Designing a minibinder against a bacterial thioesterase

A tyrosine, with its broad ring and hydrogen-bonding hydroxyl, stands at one end of an exposed strand in our target, a thioesterase family protein from Micrococcales. We approach that strand with a minibinder of 94 residues. The structures here are modelled, not measured, so take every effect on binding as a prediction.

The target: MADEQVLRTDGGKSGVRHLHADGGQPGGQDQPASVEQRTLEYRCTVLPEWIDYNGHMSEAFYVLAFGFATDQVMELLGMGPQYREETGNSLYTVEAHVRYLSETGEGAPLTITTTVVGAGAKKLHLAHEMRTSSKPDDADRAASDSALRDAGGAATEGTQPDGAASDAGTLIATEELLALHVNSGTGRTAPFPEQIADTIEGHRLPDTLEPPDWIGRSVSL

The starting binder: MIEFSDKGGKRTLIFRFEDADNPGNVFELTFTADPDSDGGIKELTASFYRAPDDFDDDDDDDFVADEDFLELFLELLNSEFMAELKKEFFDADD

Backbone model:
């Protein structure tokens, strides 16, 4: 179904766009907004291919988008494709809990923030929150108005609120996951290398802060 | 194995698959809809675990399926089989 297009767009991690010698990052995202925060951010837009017959983003694509956020976190923590190729180690998700809180539609900007809730010697506990600012007050009205007044271009300015509300956005889904660090050659868990463990600890939610209150599973790491 | 439950009006559909190559390792998907939902899925839980005999000791030879768990999710969620089950058990409107 629409997932095939998403699978083909592994270009987010692809060198295809780098082959243009553009130097720019590909449209997979303008890479993460920040890595020194305890909250990591991934952005994308709901694609037409993600929409079901009702004009809403299908449940499968929420999960796919969360997967992209996890891939970005792995990269930022030092466990990107080169790490996996050189060591045979990767993160394997062994438990996930997704909650679908609100629908969204084509063209909605998605912001997925990730908290490293906890970590053990071989385990990583992540919480993703997906938000959208697509209160259609702006996008839908603007499209509606454009359709109404064919007069072309006159109204595109000024009525444009934002991106400004994008930080808060409406929480439309969450994912809590537990991942294990696994060596593919042995099929068994392995401790994080020291450099990776140090990087994880630098991003981990400090014990003095509360995890997101929707966390439904207490993971003992 | 597929289980359906309707308790307190909350409808739950559970898929449970045992790894043929590693007996005792189970992959479980649970889909839940609220009673007032128009057939939408409100929660999706997935887990992979060993049969409950010594799971959760860190230092066991923890086995992990070598398949990408996300890919299994996506294949199942987009299958015609899942679409029919959603209609049958949740009255889902996709």
């Amino acid at each position: 179904m629409a997932d095939e297009q998403v699978l083909r767009t592994d270009g987010g991690k692809s060198g295809v766009r780098h082959l243009h010698a553009d130097g720019g990052q590909p449209g997979g995202q303008d890479q993460p907004a920040s890595v020194e925060q305890r909250t990591l951010e991934y952005r994308c837009t709901v694609l037409p291919e993600w929409i079901d017959y009702n004009g809403h983003m299908s449940e499968a694509f929420y999960v796919l988008a969360f997967g992209f956020a996890t891939d970005q976190v792995m990269e930022l923590l030092g466990m990107g494709p080169q790490y996996r190729e050189e060591t045979g180690n990767s993160l394997y998700t062994v438990e996930a809990h997704v909650r679908y809180l609100s629908e969204t539609g084509e063209g909605a900007p998605l912001t997925i923030t990730t908290t490293v809730v906890g970590a053990g010697a071989k385990k990583l506990h992540l919480a993703h929150e997906m938000r959208t600012s697509s209160k259609p007050d702006d996008a839908d009205r603007a499209a509606s108005d454009s359709a109404l007044r064919d007069a072309g271009g006159a109204a595109t300015e000024g009525t444009q609120p934002d991106g400004a509300a994008s930080d808060a956005g409406t929480l439309i889904a969450t994912e809590e996951l537990l991942a294990l660090h696994v060596n593919s050659g042995t099929g068994r868990t392995a401790p994080f290398p020291e450099q990776i463990a140090d990087t994880i600890e630098g991003h981990r939610l400090p014990d003095t802060l509360e995890p997101p209150d929707w966390i439904g599973r207490s993971v003992s790491l | 194995m597929i289980e359906f439950s309707d308790k307190g009006g909350k409808r739950t559909l559970i898929f449970r698959f045992e790894d043929a190559d590693n007996p005792g390792n189970v992959f479980e998907l649970t889909f839940t809809a609220d009673p007032d939902s128009d057939g939408g899925i409100k929660e999706l839980t997935a887990s992979f675990y060993r049969a409950p005999d010594d799971f959760d000791d860190d230092d066991d030879d923890d086995f992990v399926a070598d398949e990408d768990f996300l890919e299994l999710f996506l294949e199942l969620l987009n299958s015609e089989f899942m679409a029919e089950l959603k209609k049958e058990f949740f009255d889902a409107d996709d």

The binder's fourth strand lies alongside the target's: the backbones of binder Lys42, Leu44, Ala46 and Phe48 hydrogen-bond to target Tyr100, Val98, Ala96 and Val94, respectively. The binder's first helix covers target Ala60, Val63 and Leu64, and an aspartate-rich loop runs between that strand and helix. Each variant makes one change to the parent, the best binder so far.

Is binding worse or better when we change Asp61 to Trp? Neither, by prediction. This loop aspartate only grazes target Arg188, whereas the large indole lies against target Val94 and Leu180, and the binder repositions. An aromatic ring suits those greasy side chains, yet the new contact brings no clear advantage, and we keep the parent.

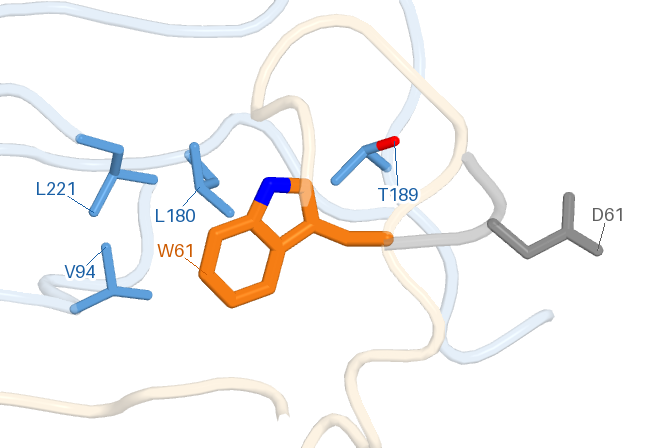
Asp61 to Trp near target Val94 and Leu180, with the old binder overlaid on the new pose, the old side chain gray, the new one orange and target residues blue. Each close-up shows one of several predicted models, with close polar atoms joined by dashes; a bond that most other predictions lack is treated as absent in the text.

Would you expect Asp59 to Trp to destabilise the complex? No, its stability likely stays the same. The aspartate, in the same loop, has no lasting partner. Tryptophan finds target Leu180, and as the binder moves, its Ala65 gains a backbone hydrogen bond to target Gly187. Perhaps the cost of ordering a flexible loop offsets these gains.

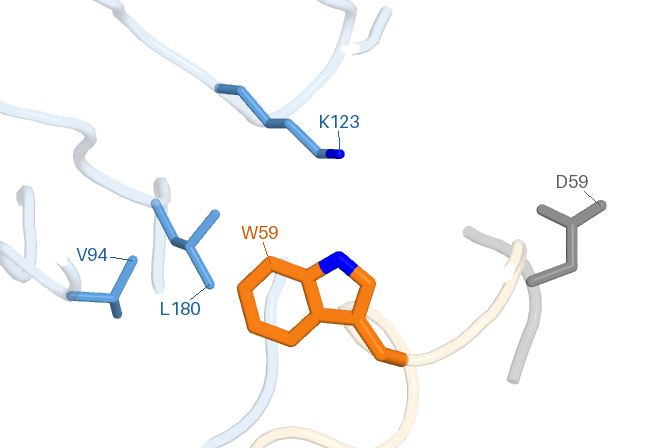
Asp59 to Trp with target Val94, Lys123 and Leu180, the old binder overlaid on the new pose.

How does Asp62 to Ala alter recognition of the target? Predicted recognition is unchanged. The loop aspartate makes no steady contact, and in the adjusted pose alanine merely brushes target Gly187, Arg188 and Thr189. There seems little to lose here, and a methyl group adds little.

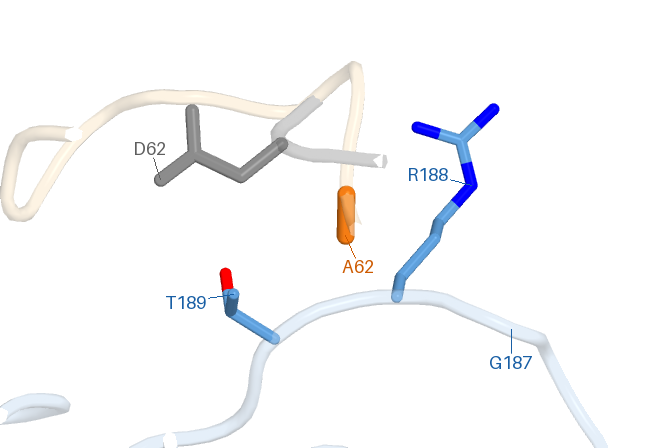
Asp62 to Ala beside target Gly187, Arg188 and Thr189.

Does Asp58 to Asn make binding worse or better? The model says neither. Removing this loop charge ends a faint contact with target Lys123. The binder settles differently, with its Phe63 against target Thr189, its Leu77 against Val63 and its Lys87 hydrogen-bonded to Tyr53, but the new arrangement does no better.

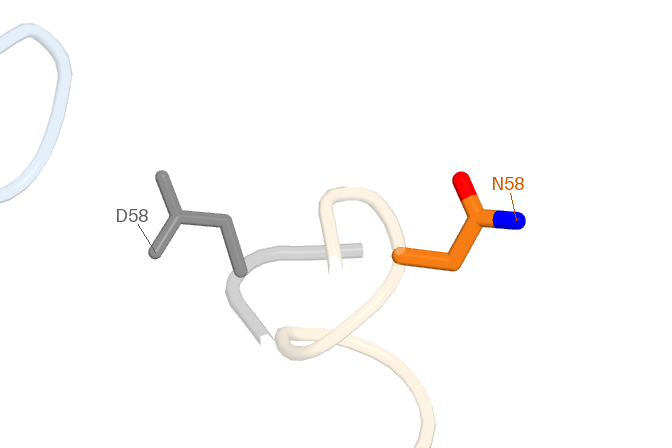
Asp58 to Asn, with the old binder overlaid on the new pose and no target residue near enough to draw.

Should Glu71 to Asp destabilise the complex? No, computed stability holds. We shorten an acidic side chain on the first helix, and neither version engages the target steadily. Elsewhere, binder Asp62 forms a salt bridge with target Arg188, without evident benefit.

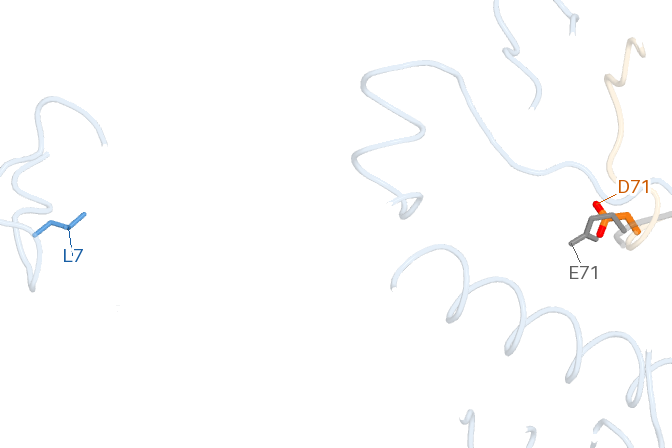
Glu71 to Asp near target Leu7.

What does Phe69 to Met do to recognition? It is predicted to stay as it is. On the first helix, phenylalanine rests against target Thr93; the more flexible methionine reaches Val94 and Glu95 as well. Either hydrophobic side chain appears adequate, so the parent stays.

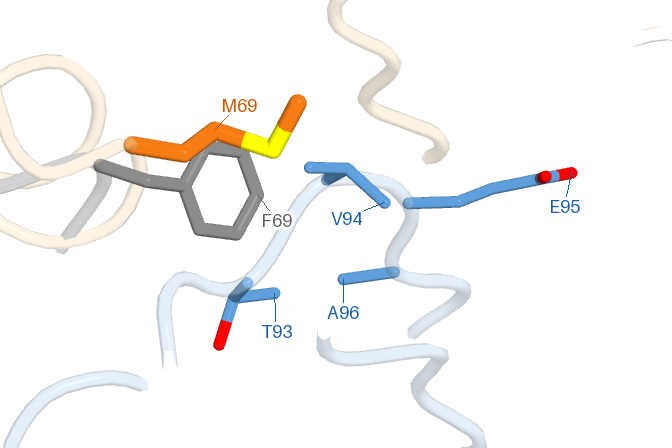
Phe69 to Met against target Thr93, Val94 and Glu95.

Is binding worse or better with Ser47 to Tyr? Neither, in the prediction. Serine on the pairing strand touches target Glu95, and tyrosine does the same from a somewhat different binding position. The site accepts a much larger side chain, but the ring finds no further partner.

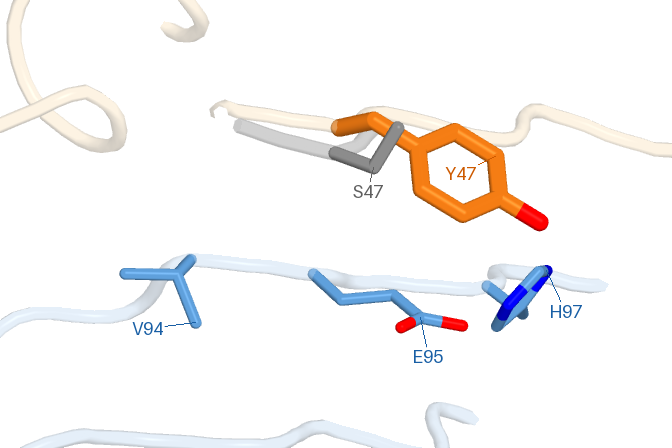
Ser47 to Tyr beside target Val94, Glu95 and His97.

Would you expect Asn78 to Lys to destabilise the complex? No, stability is likely much the same. Asparagine on the first helix just skims target Ala60, while lysine, with its long hydrocarbon stem, lies against Ala60 and Phe61. Binder Val64 also gains a backbone hydrogen bond to target Gly187. The contacts do not explain why this earns nothing.

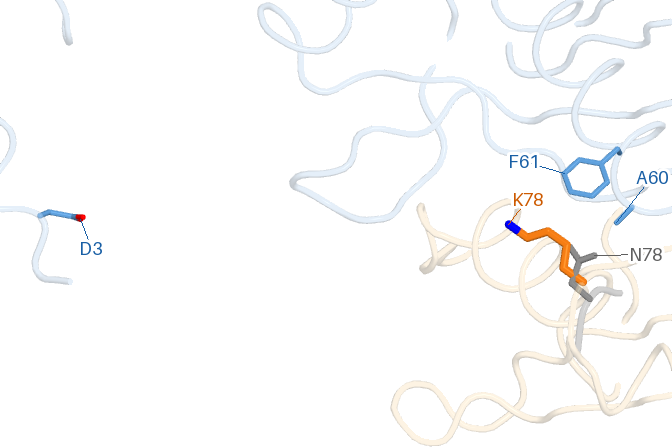
Asn78 to Lys beside target Ala60 and Phe61.

How does Asp61 to Ser alter recognition? We predict no real difference. A glancing contact with target Arg188 becomes one with Thr189, and the binder rearranges so that its Phe55 covers target Val94 and Leu180. Aspartate, tryptophan and serine all fare alike, suggesting that this loop position is indifferent to size and charge.

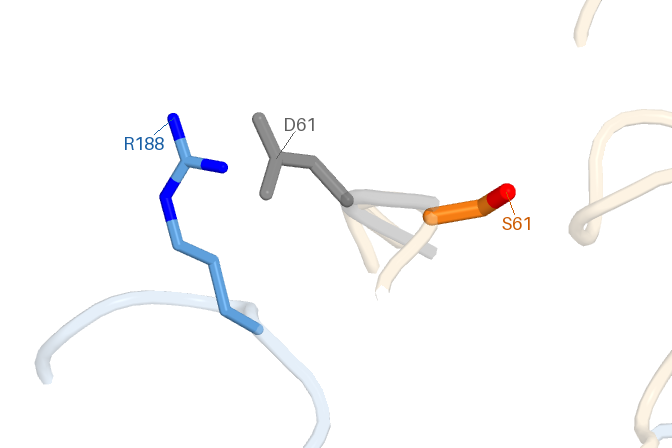
Asp61 to Ser near target Arg188.

Is binding worse or better after Asp62 to Arg? Again the prediction is neither. Where aspartate has no steady partner, arginine stretches across target Val94 and Leu180 and hydrogen-bonds to the Val94 backbone. As the binder moves, its Asp60 meets target Lys122 and its Asn78 meets Phe61, but its Phe69 leaves Thr93 and its Leu74 leaves Ala60 and Leu64. Gains and losses plausibly cancel, and we still hold the starting design.

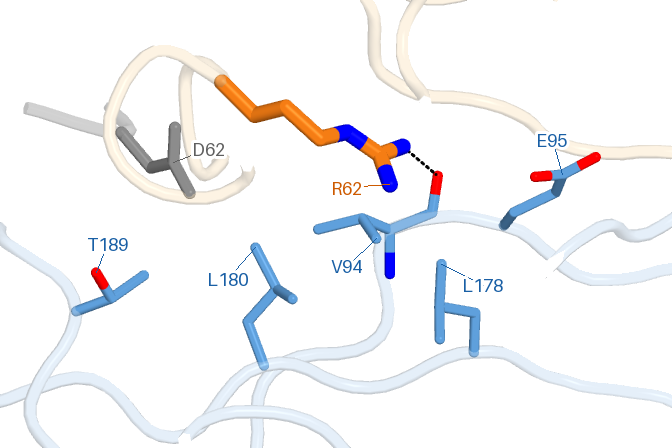
Asp62 to Arg among target Val94, Leu180 and Thr189.

Would you expect Ala65 to Pro to destabilise the complex? No, the complex is likely stabilised, and this variant becomes the parent. Alanine, in the loop before the first helix, makes only slight contact with target Tyr92. Proline nestles against both Tyr92 and Val94. In the new pose, binder Val64 leans on target Arg188, and binder Asp62 forms a salt bridge with Lys122 and a hydrogen bond with Thr189. Proline offers a nonpolar ring while restricting its own backbone, so it may fill this patch and steady the loop at once.

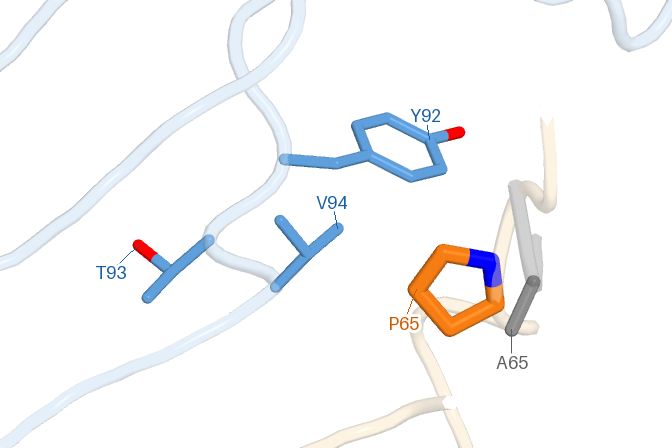
Ala65 to Pro against target Tyr92, Thr93 and Val94.

How does Leu74 to Phe alter recognition, with Pro65 in place? Modelled recognition is unchanged. In this parent, the leucine on the first helix has only a light touch on target Ala60. Phenylalanine spreads over Ala60, Phe61 and Leu64, and binder Asp62 pairs with target Arg188. The ring matches this hydrophobic surface, but broader coverage does not displace the parent.

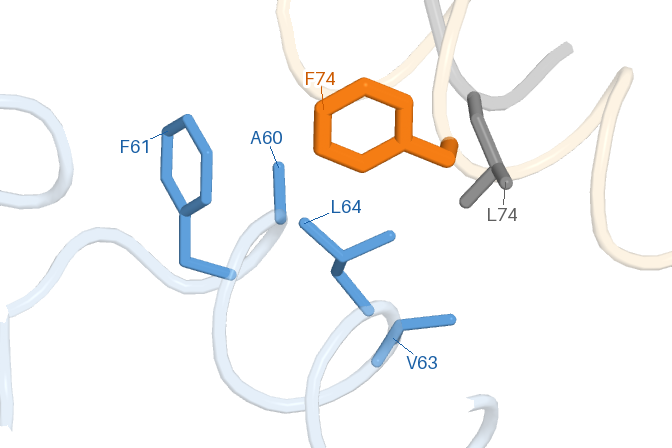
Leu74 to Phe against target Ala60, Phe61 and Leu64.

Is binding worse or better with Glu43 to Thr? Neither, as computed. The strand glutamate both touches and hydrogen-bonds to target His97. Threonine keeps the touch and loses the bond, while binder Thr45 forms its own hydrogen bond to His97. That neighbour may compensate.

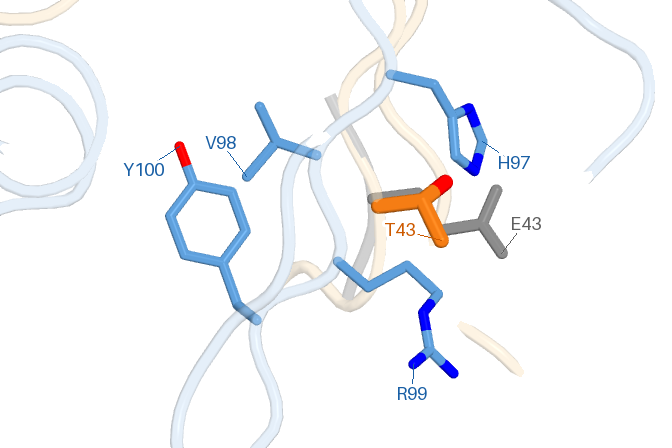
Glu43 to Thr beside target His97 and Arg99.

Should Phe48 to Tyr destabilise the complex? No, stability likely stays level. Adding a hydroxyl to this strand residue preserves its ring and its backbone hydrogen bond to target Val94. Binder Asp62 gives up target Lys122 and Thr189 for a salt bridge with Arg188, apparently an even trade. We keep phenylalanine.

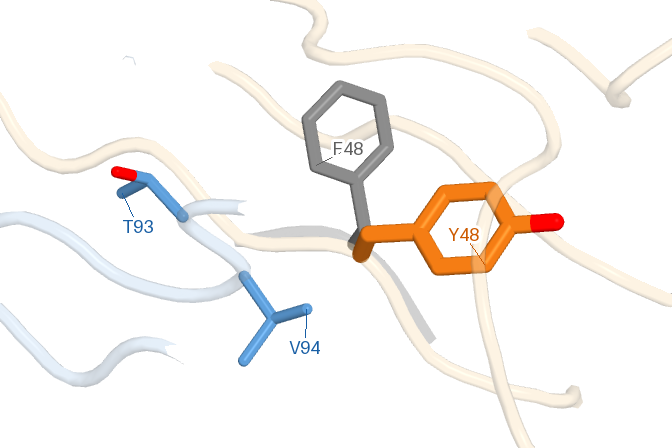
Phe48 to Tyr beside target Thr93 and Val94.

What happens to recognition with Leu70 to Tyr? It is expected to remain about the same. Leucine on the first helix hardly reaches target Thr93; tyrosine lies against Val63 and Gly67 and hydrogen-bonds to the Val63 backbone. Binder Asp61 adds a backbone-mediated hydrogen bond with target Thr189. These contacts look attractive and leave the lack of gain unexplained.

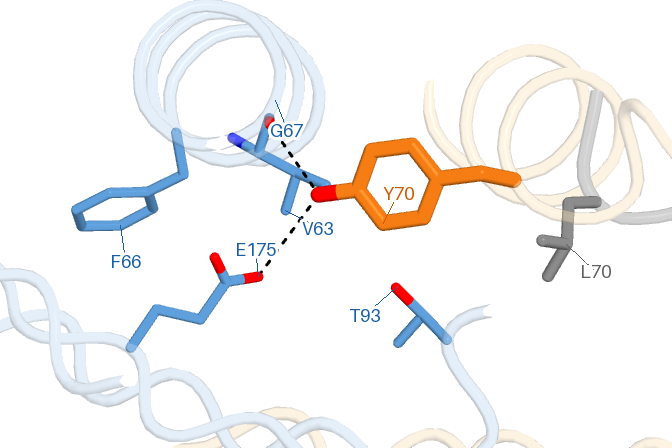
Leu70 to Tyr near target Val63, Gly67 and Thr93.

Is binding worse or better with Phe48 to Arg? Worse, by prediction, so the parent stays. The backbone hydrogen bond to target Val94 survives, but the binder shifts, its Pro65 leaving Val94 and its Asp62 losing Lys122 and Thr189. New contacts from binder Phe69 to target Val94 and Glu95, and from binder Asp61 to Thr189, do not make up for it. The tyrosine variant loses the same Asp62 contacts harmlessly, so the likelier cause is replacing an aromatic ring with a flexible, charged chain, which may unsettle the nonpolar packing around Val94.

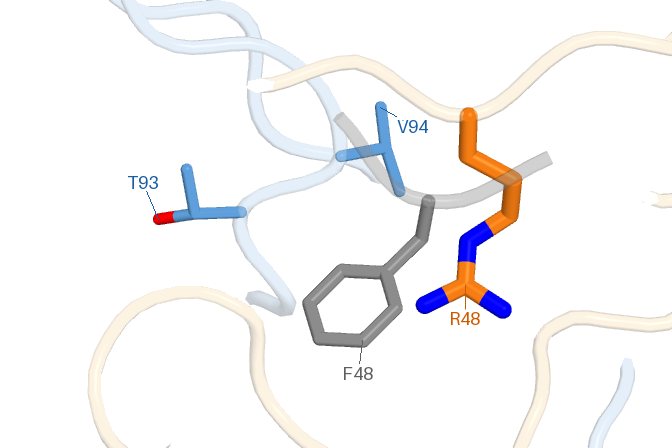
Phe48 to Arg beside target Thr93 and Val94.

Would you expect Leu44 to Glu to destabilise the complex? No, the complex is predicted to be greatly stabilised, and we carry the change forward. Both residues make the strand's backbone hydrogen bond to target Val98, but glutamate adds a hydrogen bond to Tyr100, whose hydroxyl is a natural partner for a carboxylate. The binder reseats, with its Lys42 against target Tyr100, its Glu43 against Arg99 and its Ser47 against Glu95. Meanwhile binder Ile41 leaves target Tyr100, Leu77 leaves Ala60, and Lys86 loses its salt bridge to Glu59. The gain may reflect a better-seated strand as well as the new bond.

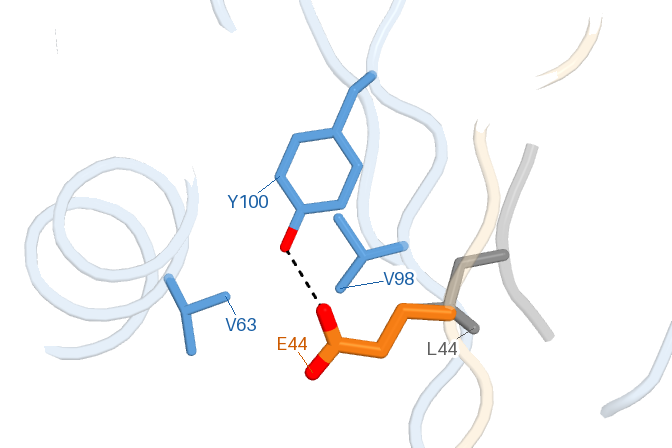
Leu44 to Glu with target Val63, Val98 and Tyr100.

The best design therefore carries Ala65 to Pro and Leu44 to Glu. Its interface is confidently modelled, and its predicted binding is far better than the starting binder's.

Its sequence: MIEFSDKGGKRTLIFRFEDADNPGNVFELTFTADPDSDGGIKEETASFYRAPDDFDDDDDDDFVPDEDFLELFLELLNSEFMAELKKEFFDADD

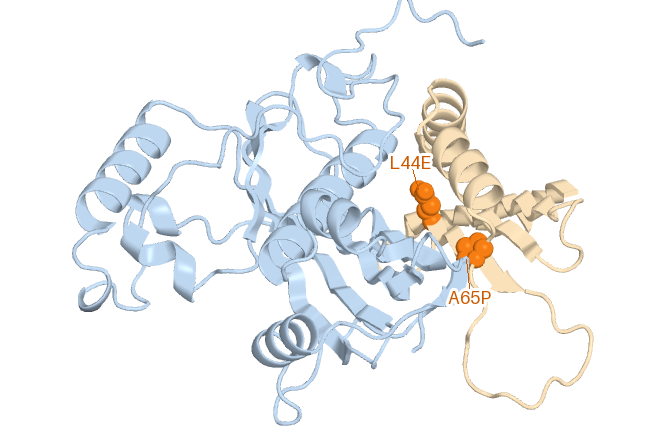
The final complex, with the target pale blue, the binder pale orange and the side chains that differ from the start as orange spheres.

What, then, does this target want? The predictions favour a strand that pairs with target Val94, Ala96, Val98 and Tyr100 through binder positions 48, 46, 44 and 42. They favour glutamate over leucine at 44, to hydrogen-bond with Tyr100, and an aromatic ring at 48. Binder Glu43 engages target His97 and Arg99, although threonine served about as well in the earlier parent.

Around target Tyr92, they favour compact nonpolar side chains, above all proline at 65, joined in the final model by binder Val64 and Leu70. On the second helix, binder Lys87 meets target Asp52 and Tyr53, and Phe90 meets Glu59 and Tyr100, though no variant tests either.

The predictions argue against arginine at 48, and they show no reward for the changes tried among the loop aspartates or for extra bulk on the first helix. Binder Asp91 remains close to target Asp52 and Glu59, and binder Asp94 to target Glu103; such like charges are generally worth avoiding, but the benefit of removing them here is untested.